Reshaping a Minibinder Against a PRRC2C-like Protein

The target was a PRRC2C-like protein from Labrus mixtus, possibly a single domain of it, and the starting design was a 69-residue minibinder. Every structure and outcome here was predicted by computer, and none was measured.

Target sequence: MLFGGFYYIYRNNQSEIVSCLVSEKTKRRVEKEALLKKDSEKKQAELDVWTPVLSSLKEVKSGLEKQKLEIKSQLETIKKEREKNKEKVKEMEKKISDSRRENATDRAEGYVREKESLLDALGKLEKRNEELDEQKLNTEGLLLKLERVINKMIETLKIKENEMMLIDLQLGQGESEDDIVHLHRE

Starting binder sequence: EKAERMRLFALYAELFVAFLASTDFDDDEFDEEIDDFFEELEDVFRSGDTRAVEDYYERLYERLRRRWR

Co-folded model of the target and the binder:
Amino acid sequence: MLFGGFYYIYRNNQSEIVSCLVSEKTKRRVEKEALLKKDSEKKQAELDVWTPVLSSLKEVKSGLEKQKLEIKSQLETIKKEREKNKEKVKEMEKKISDSRRENATDRAEGYVREKESLLDALGKLEKRNEELDEQKLNTEGLLLKLERVINKMIETLKIKENEMMLIDLQLGQGESEDDIVHLHRE
Amino acid sequence: EKAERMRLFALYAELFVAFLASTDFDDDEFDEEIDDFFEELEDVFRSGDTRAVEDYYERLYERLRRRWR
């Protein structure tokens, strides 16, 4: 009785000690997995915000590129108008000279007024050209900054995606190590 | 709620554009300022306070309007 009783008690105590050790290992695994899942959920939430923001930034970039092309088109139109008006000024100068040589003072005065109107129009075209050049430089500067932000955001999102993939691998490895099938045997 | 989330994402993009347009950086300062701006927006997102995002956007948008006409 005493010999068998001690053996029986000893076996039960050994079973309780093994159960405590398994419980402690399982507790540490569950804590590790919970921390990994929290981290993965945080990173997924960040991806869900920044991915659509990146798409919107790319759309803004496309719009600014179109604006830059529009400005270039307007500058070309102004260049043609300036050249045309400069030719007309030369024509007025010739007509003024010819009219003065013929002593047609009233006619010469008319051509002087036309020349003055053309020079005023040229001044307005030059001012508009300067405004467009400034707008072009500002648009180009913003495009360069936006390209850097877009590239930086792409790299950041890729790093977060890679970190999530590593977390998922760690979670898969943890399940294999714990031998979940062993825990559900009988 | 889906429409509100899409509006919030559009506000974040506009905040980036307004921030970029409203400040002059040299190359050395640019990365730090962008990192600080990212961190600020993530903090606002974690708070869940969409009104703080809208208030911040309105201030930057007014600066942009003055500079870009």
């Amino acid at each position: 009785m005493l010999f068998g009783g001690f053996y029986y008690i000893y076996r039960n105590n050994q079973s309780e000690i093994v159960s405590c050790l398994v419980s402690e290992k399982t507790k540490r695994r569950v804590e590790k997995e919970a921390l990994l899942k929290k981290d993965s959920e945080k990173k997924q939430a960040e991806l869900d915000v920044w991915t659509p923001v990146l798409s919107s930034l790319k759309e803004v970039k496309s719009g600014l590129e179109k604006q830059k092309l529009e400005i270039k088109s307007q500058l070309e139109t102004i260049k043609k108008e300036r050249e045309k008006n400069k030719e007309k000024v030369k024509e007025m100068e010739k007509k003024i000279s010819d009219s003065r040589r013929e002593n047609a003072t009233d006619r010469a005065e008319g051509y002087v007024r036309e020349k003055e109107s053309l020079l005023d129009a040229l001044g307005k075209l030059e001012k508009r050209n300067e405004e467009l050049d400034e707008q072009k430089l500002n648009t180009e500067g913003l495009l360069l900054k936006l390209e850097r932000v877009i590239n930086k955001m792409i790299e950041t999102l890729k790093i977060k995606e890679n970190e999530m993939m590593l977390i998922d691998l760690q979670l898969g490895q943890g399940e294999s190590e714990d031998d979940i099938v062993h825990l559900h045997r009988e | 709620e889906k429409a509100e989330r899409m509006r919030l994402f559009a506000l974040y993009a506009e905040l980036f554009v307004a921030f970029l347009a409203s400040t002059d950086f040299d190359d050395d300062e640019f990365d730090e300022e962008i990192d600080d701006f990212f961190e600020e927006l993530e903090d606002v997102f974690r708070s869940g306070d969409t009104r703080a995002v809208e208030d911040y956007y309105e201030r930057l948008y007014e600066r942009l309007r003055r500079r870009w006409r």

The binder laid two helices across a helical face of the target. On its first helix, Phe9, Tyr12, Ala13, Phe16, Val17, Leu20 and Ala21 covered nonpolar target residues, including Val49, Pro52, Val53, Leu57, Val60, Leu142 and Val149. The backbones of binder Leu20 and Thr23 hydrogen-bonded to target Lys145.

On the binder's second helix, Asp27 and Asp31 formed salt bridges with target Arg148, and Asp35 formed one with target Lys152. Binder Phe30 and Ile34 rested on target Val149, while binder Phe38, Leu41 and Glu42 gathered around target Trp50, with Glu42 also near the like charge of target Glu46. Binder Phe45 lay on target Val49.

Every change below was made in the binder and compared with the current lead, the best design up to that point.

Round 1. The likely effect of valine in place of Phe9, glutamine in place of Leu20, methionine in place of Phe38 and phenylalanine in place of Leu41 was that predicted binding became weaker. The original side chains had covered target Val49, Pro52, Lys145, Leu146, Trp50 and Met153. The variant could not be placed reliably, and with four contact sites altered, no single change could be blamed.

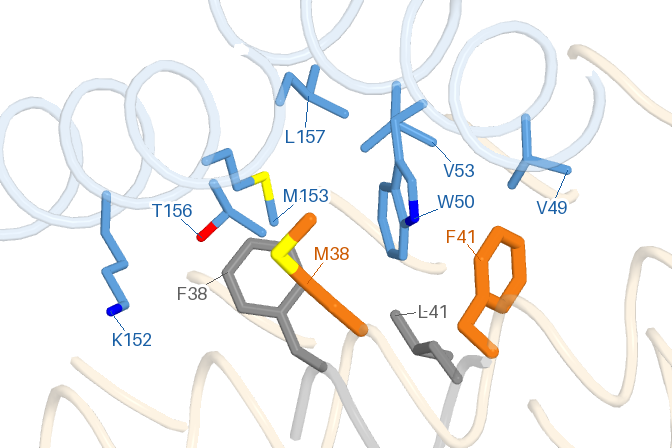
Methionine in place of Phe38 and phenylalanine in place of Leu41 near target Trp50 and Met153, with old side chains gray, new ones orange and target residues blue. These views use one predicted model apiece and draw its polar contacts as dashes; the text goes by what most predictions agree on, which may be fewer bonds.

Round 2. With threonine in place of Asp31, the target was predicted to be engaged less well than by the current lead. The aspartate had paired with target Arg148. No dependable pose emerged, but threonine is neutral, so losing that salt bridge was a plausible cause.

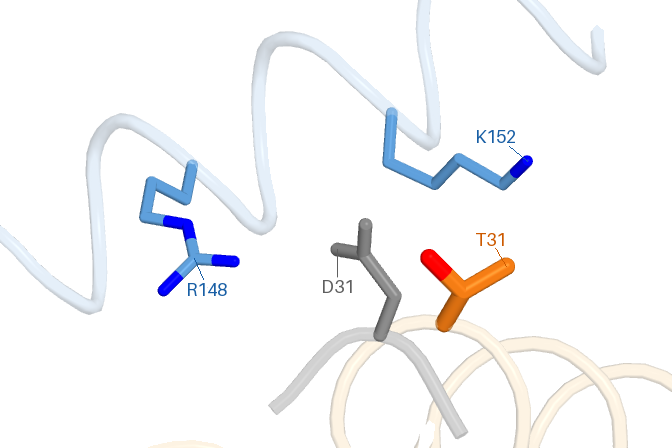
Threonine in place of Asp31, with target Arg148 and Lys152.

Round 3. The computed effect of tyrosine in place of Phe30 was a reduction in binding. The phenyl ring had nestled against target Lys145, Arg148 and Val149, and the variant's position was uncertain. Lysine and arginine have greasy stems beneath their charged tips, and an added hydroxyl may have fitted poorly among them.

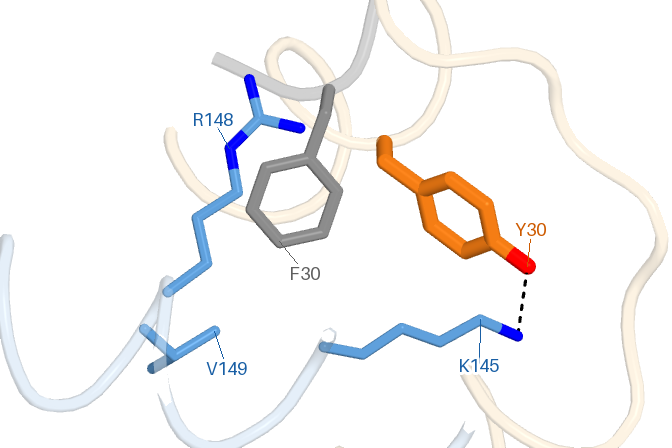
Tyrosine in place of Phe30, with target Lys145, Arg148 and Val149.

Round 4. Tyrosine in place of Phe9, together with alanine in place of Val17, was expected to weaken binding. The old ring had lain on target Val49 and Pro52, and the valine on target Val60. Without a trustworthy pose, the contacts could not explain the result.

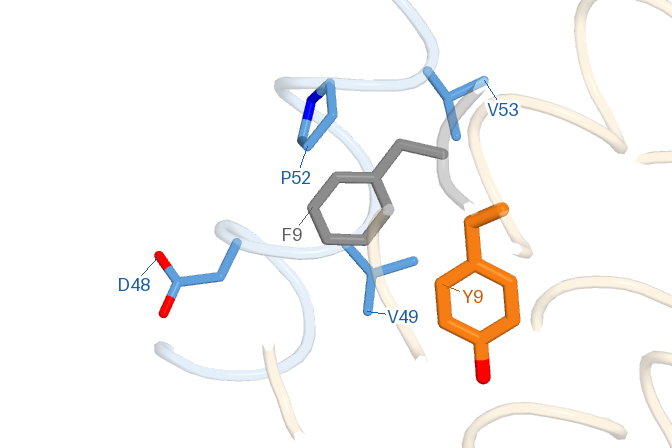
Tyrosine in place of Phe9, with target Asp48, Val49, Pro52 and Val53.

Round 5. With alanine in place of Val17 and aspartate in place of Glu42, the modelled binder held the target less well than the current lead did. Both changes shortened side chains, one facing target Val60 and the other target Trp50 and Glu46. The complex was again too uncertain to interpret, and the starting design remained the lead.

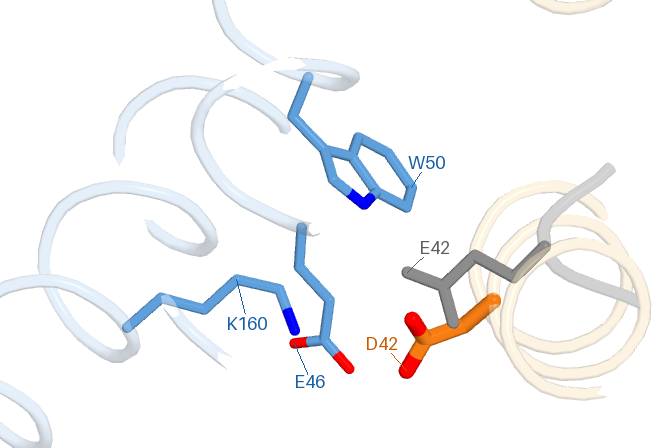
Aspartate in place of Glu42, with target Glu46, Trp50 and Lys160.

Round 6. The predicted effect of glycine in place of Ala13 and alanine in place of Phe45 was a large improvement. Ala13 had leaned on target Leu57, whereas the glycine only grazed that area. The binder's new Ala45 kept the contact with target Val49 and also met target Glu46. Elsewhere, the backbone of binder Ala10 hydrogen-bonded to target Ser56, binder Phe37 reached target Val53, and binder Asp31 took over target Lys152 from Asp35. Removing bulk may have let the helices seat better, though neither change was tested alone. This design became the current lead.

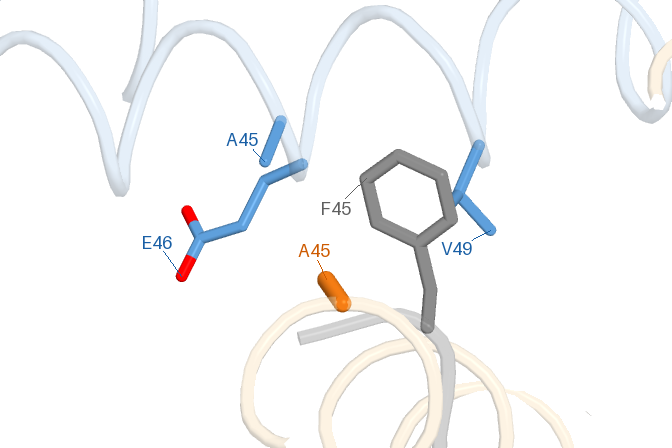
Alanine in place of Phe45, with target Ala45, Glu46 and Val49 and the old binder laid onto the new pose.

Round 7. Methionine in place of Phe16 and phenylalanine in place of Leu41 were predicted to make binding much weaker. Each kept its partners: target Val149 for the first, and target Val49, Trp50 and Val53 for the second. However, the binder lost the contacts from Phe37 to target Val53, from Ala45 to target Glu46 and from Asp31 to target Lys152, which returned to Asp35. Several gains of round 6 were thus undone, perhaps because the new shapes disturbed the seating.

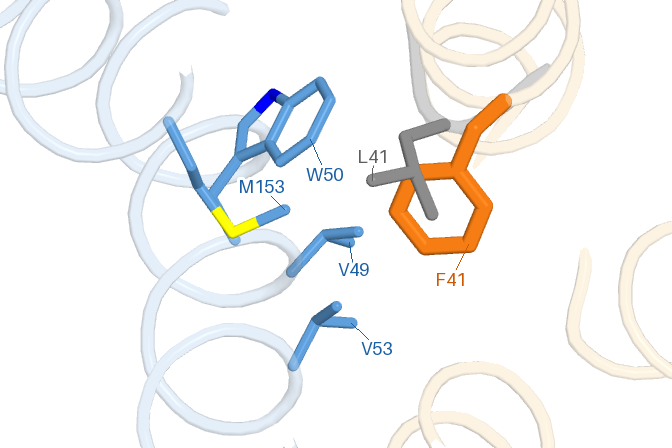
Phenylalanine in place of Leu41, with target Val49, Trp50, Val53 and Met153.

Round 8. With alanine in place of Glu42 and valine in place of Ala45, predicted engagement fell far below that of the current lead, and no reliable pose was found. In the lead, Glu42 had touched target Trp50 and formed a salt bridge with target Lys160, which alanine cannot do. Valine also added a branch where the binder lay against target Glu46 and Val49. Either could have been responsible.

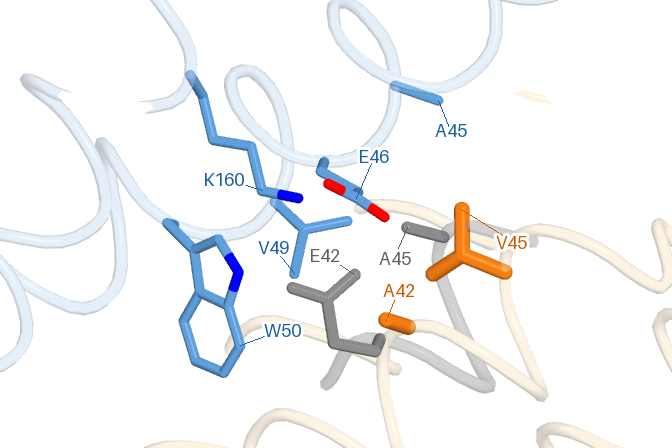
Valine in place of Ala45 and alanine in place of Glu42, with target Glu46, Val49, Trp50 and Lys160.

Round 9. The computed effect of glutamate in place of Asp27 was roughly neutral. Both acids formed a salt bridge with target Arg148, whose long, flexible side chain could presumably accommodate either length. The lead kept its aspartate.

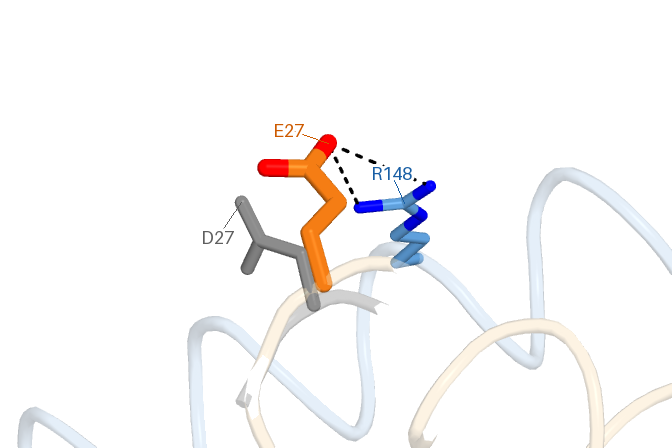
Glutamate in place of Asp27, with target Arg148.

Round 10. The likely effect of isoleucine in place of Asp27 and leucine in place of Phe38 was that modelled binding became much weaker. The variant had no convincing placement. It gave up an acid paired with target Arg148 and a broad ring spanning target Trp50, Lys152 and Met153, and the two costs could not be separated.

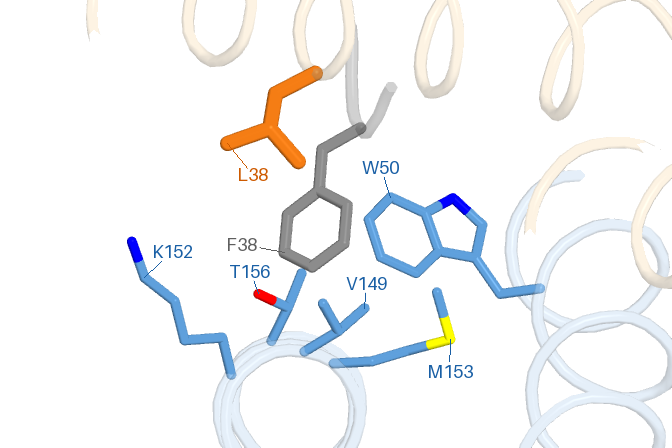
Leucine in place of Phe38, with target Trp50, Lys152 and Met153 and the variant laid onto the earlier design's pose.

Round 11. With tyrosine in place of Phe9, the target was predicted to be engaged better than by the current lead. The ring still covered target Val49 and Pro52 and now extended to target Asp48, a polar neighbor that may have suited its hydroxyl end. Binder Glu42 also gained a hydrogen bond to target Trp50 and contact with target Glu46. The tyrosine was carried forward. It had been part of a losing pair in round 4, but with a second change and on a different lead.

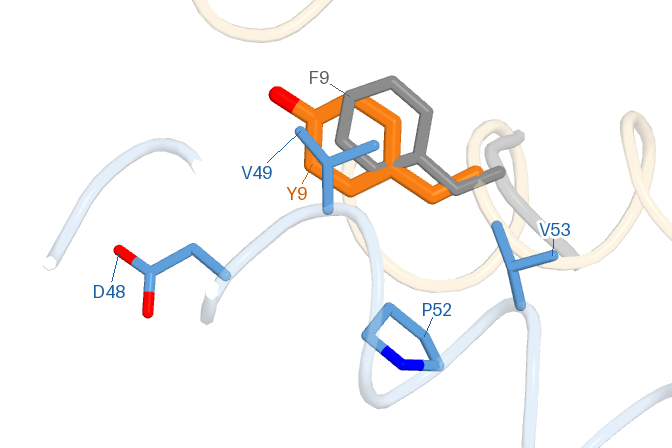
Tyrosine in place of Phe9, with target Asp48, Val49, Pro52 and Val53.

Round 12. The modelled effect of arginine in place of Glu14 and leucine in place of Phe30 was about neutral. The glutamate had only brushed target Ser56, while the arginine formed a salt bridge with target Glu59. The leucine stayed on target Lys145 and Arg148 but no longer reached Val149. A gain may have offset a loss, or both may have mattered little. Neither change was kept.

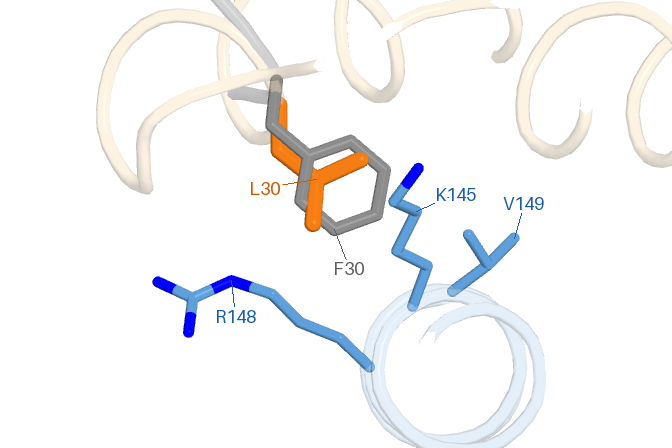
Leucine in place of Phe30, with target Lys145, Arg148 and Val149.

Round 13. Aspartate in place of Leu20 and serine in place of Ala45 were expected to weaken binding greatly. Leu20 had rested on target Lys145 and hydrogen-bonded to it through the backbone, but the aspartate held no lasting contact, despite its complementary charge. The serine kept target Val49 and lost Glu46. The binder shifted, parting its Tyr9 from target Asp48 and Val49 and its Ala10 from target Ser56. Putting polar groups at two packing sites probably unsettled the fit.

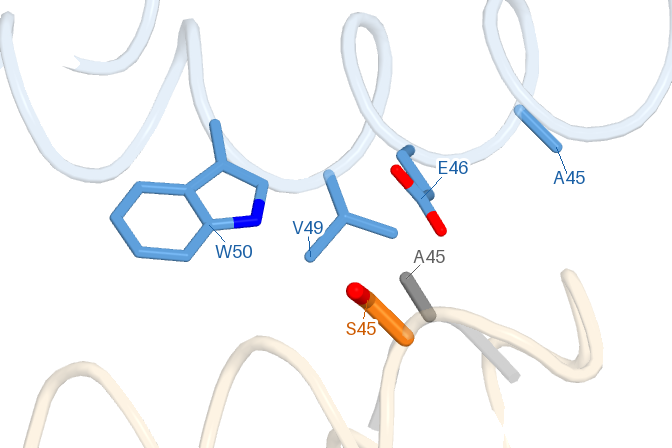
Serine in place of Ala45, with target Ala45, Glu46, Val49 and Trp50.

Round 14. With methionine in place of both Phe16 and Val17, valine in place of Phe38 and alanine in place of Glu42, computed engagement was far poorer than for the current lead. No pose could be trusted. The changes altered packing on target Val149, Val60 and Leu142 and removed both a ring and an acid from around target Trp50, leaving several possible causes.

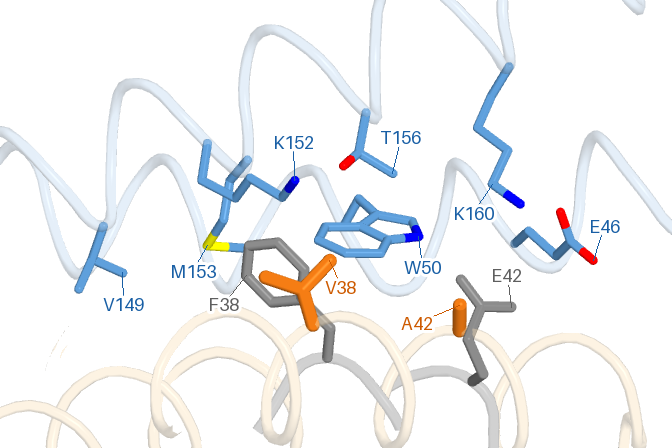
Valine in place of Phe38 and alanine in place of Glu42, with target Trp50, Lys152, Met153 and Lys160.

Round 15. The predicted effect of aspartate in place of Glu42, this time alone, was close to neutral. The shorter acid no longer lay against target Trp50, but it kept the hydrogen bond to that residue and the salt bridge to target Lys160, and it stayed near target Glu46. The carboxylate seemed to matter more than its length. The lead was unchanged.

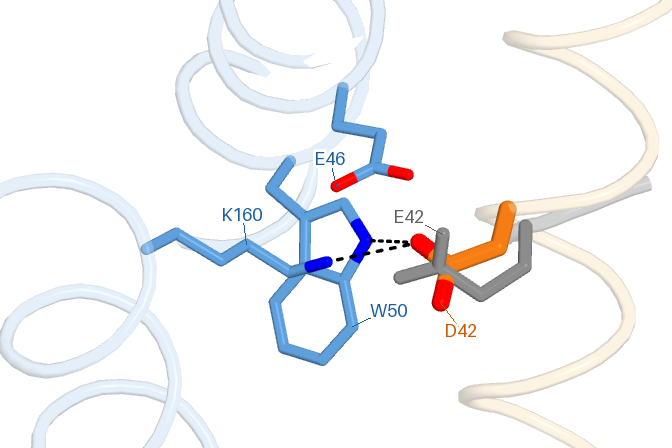
Aspartate in place of Glu42, with target Glu46, Trp50 and Lys160.

Round 16. The likely effect of glutamate in place of Ala10, valine in place of Tyr12, alanine in place of Val17 and aspartate in place of Glu42 was that predicted binding became stronger. Glu10 kept the backbone hydrogen bond to target Ser56 and added packing on target Pro52 and Ser56. Tyr12 had only skimmed target Val53, and the valine made no lasting contact. Ala17 retained target Val60 but lost Leu142, Asp42 behaved as in round 15, and binder Tyr9 left target Asp48. The new packing by Glu10 was a plausible source of the gain, though it was not isolated. All four changes passed into the current lead.

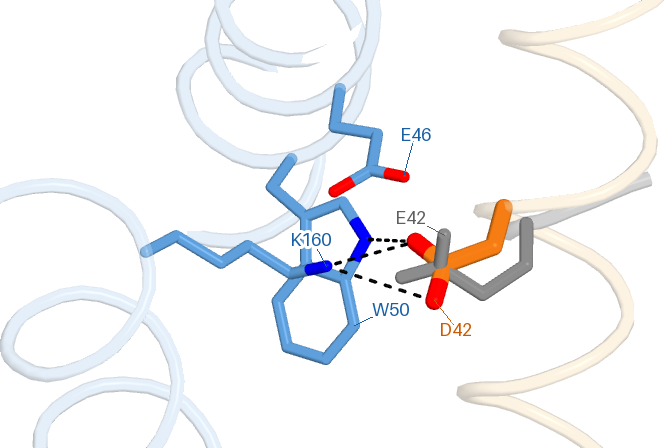
Aspartate in place of Glu42, with target Glu46, Trp50 and Lys160.

Round 17. With histidine in place of Phe38 and isoleucine in place of Ala45, the target was predicted to be held far less well than by the current lead. Histidine kept the old ring's partners and added a hydrogen bond to target Thr156, while isoleucine reached target Trp50 but lost target Ala45. On the other helix, binder Tyr9 moved from target Pro52 to Val53, Glu10 stopped packing on target Ser56, and Leu20 lost its hydrogen bond to target Lys145. The local gains apparently came at the expense of the wider fit.

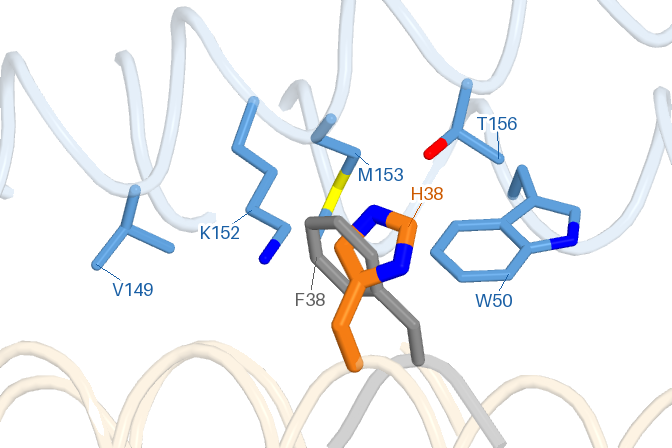
Histidine in place of Phe38, with target Trp50, Lys152, Met153 and Thr156.

Round 18. The computed effect of aspartate in place of Glu10 and arginine in place of Asp31 was a large reduction in binding, with no dependable pose. Asp31 had bridged target Arg148 and Lys152, so arginine would probably have been repelled there, in keeping with the loss in round 2. The shorter acid at binder position 10 may also have lost packing on target Pro52 and Ser56.

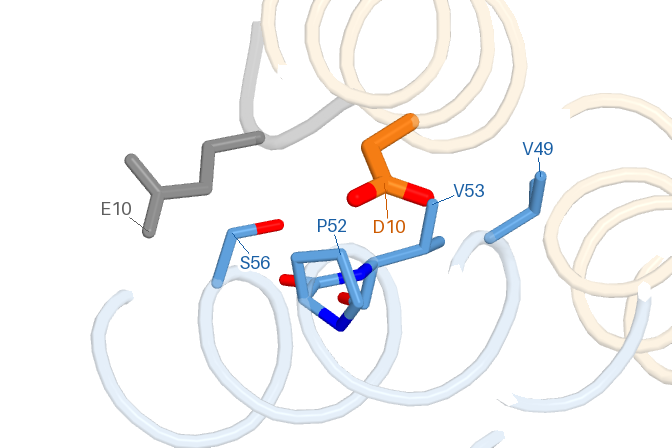
Aspartate in place of Glu10, with target Pro52 and Ser56 and the variant laid onto the earlier design's pose.

The best design overall came from round 16. It carried Gly13 and Ala45 from round 6, Tyr9 from round 11, and Glu10, Val12, Ala17 and Asp42. Its interface was modelled with confidence, and its predicted binding was far better than that of the start.

Final binder sequence: EKAERMRLYELVGELFAAFLASTDFDDDEFDEEIDDFFEELDDVARSGDTRAVEDYYERLYERLRRRWR

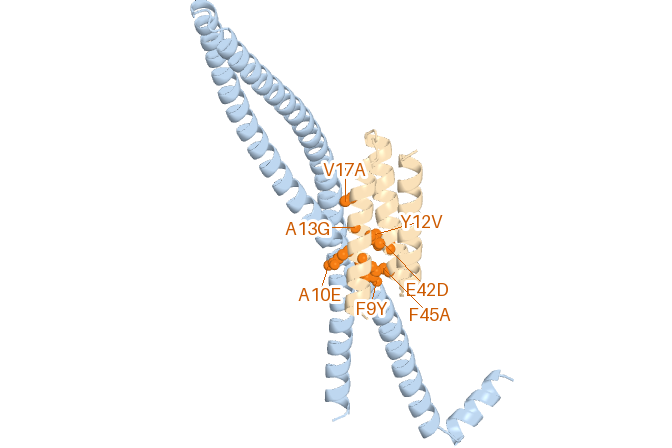
The whole final complex, with the target pale blue, the binder pale orange and side chains that differ from the start as orange spheres.

For this target, the predictions favored a nonpolar center bordered by acids. Binder Phe16, Phe30 and Ile34 covered target Val149, binder Phe37, Phe38 and Leu41 covered the patch around target Trp50 and Val53, and binder Leu20 held target Lys145. Acids at binder positions 27 and 31 met target Arg148, with Asp31 also reaching Lys152, and an acid at 42 met target Trp50 and Lys160. Either acid length served at 27 and 42. Near target Pro52, tyrosine was preferred at binder position 9, and glutamate at 10 belonged to a winning set, as did small residues at 13, 17 and 45.

The predictions disfavored removing the acid at binder position 31 or adding a hydroxyl to Phe30, each shown by a single change. Designs also fared worse whenever they replaced Phe16, Leu20, Phe38, Leu41 or Ala45, or removed the acid at 27 or 42, although those changes always came in combination. Keeping both helices seated appeared to count for more than adding any one contact.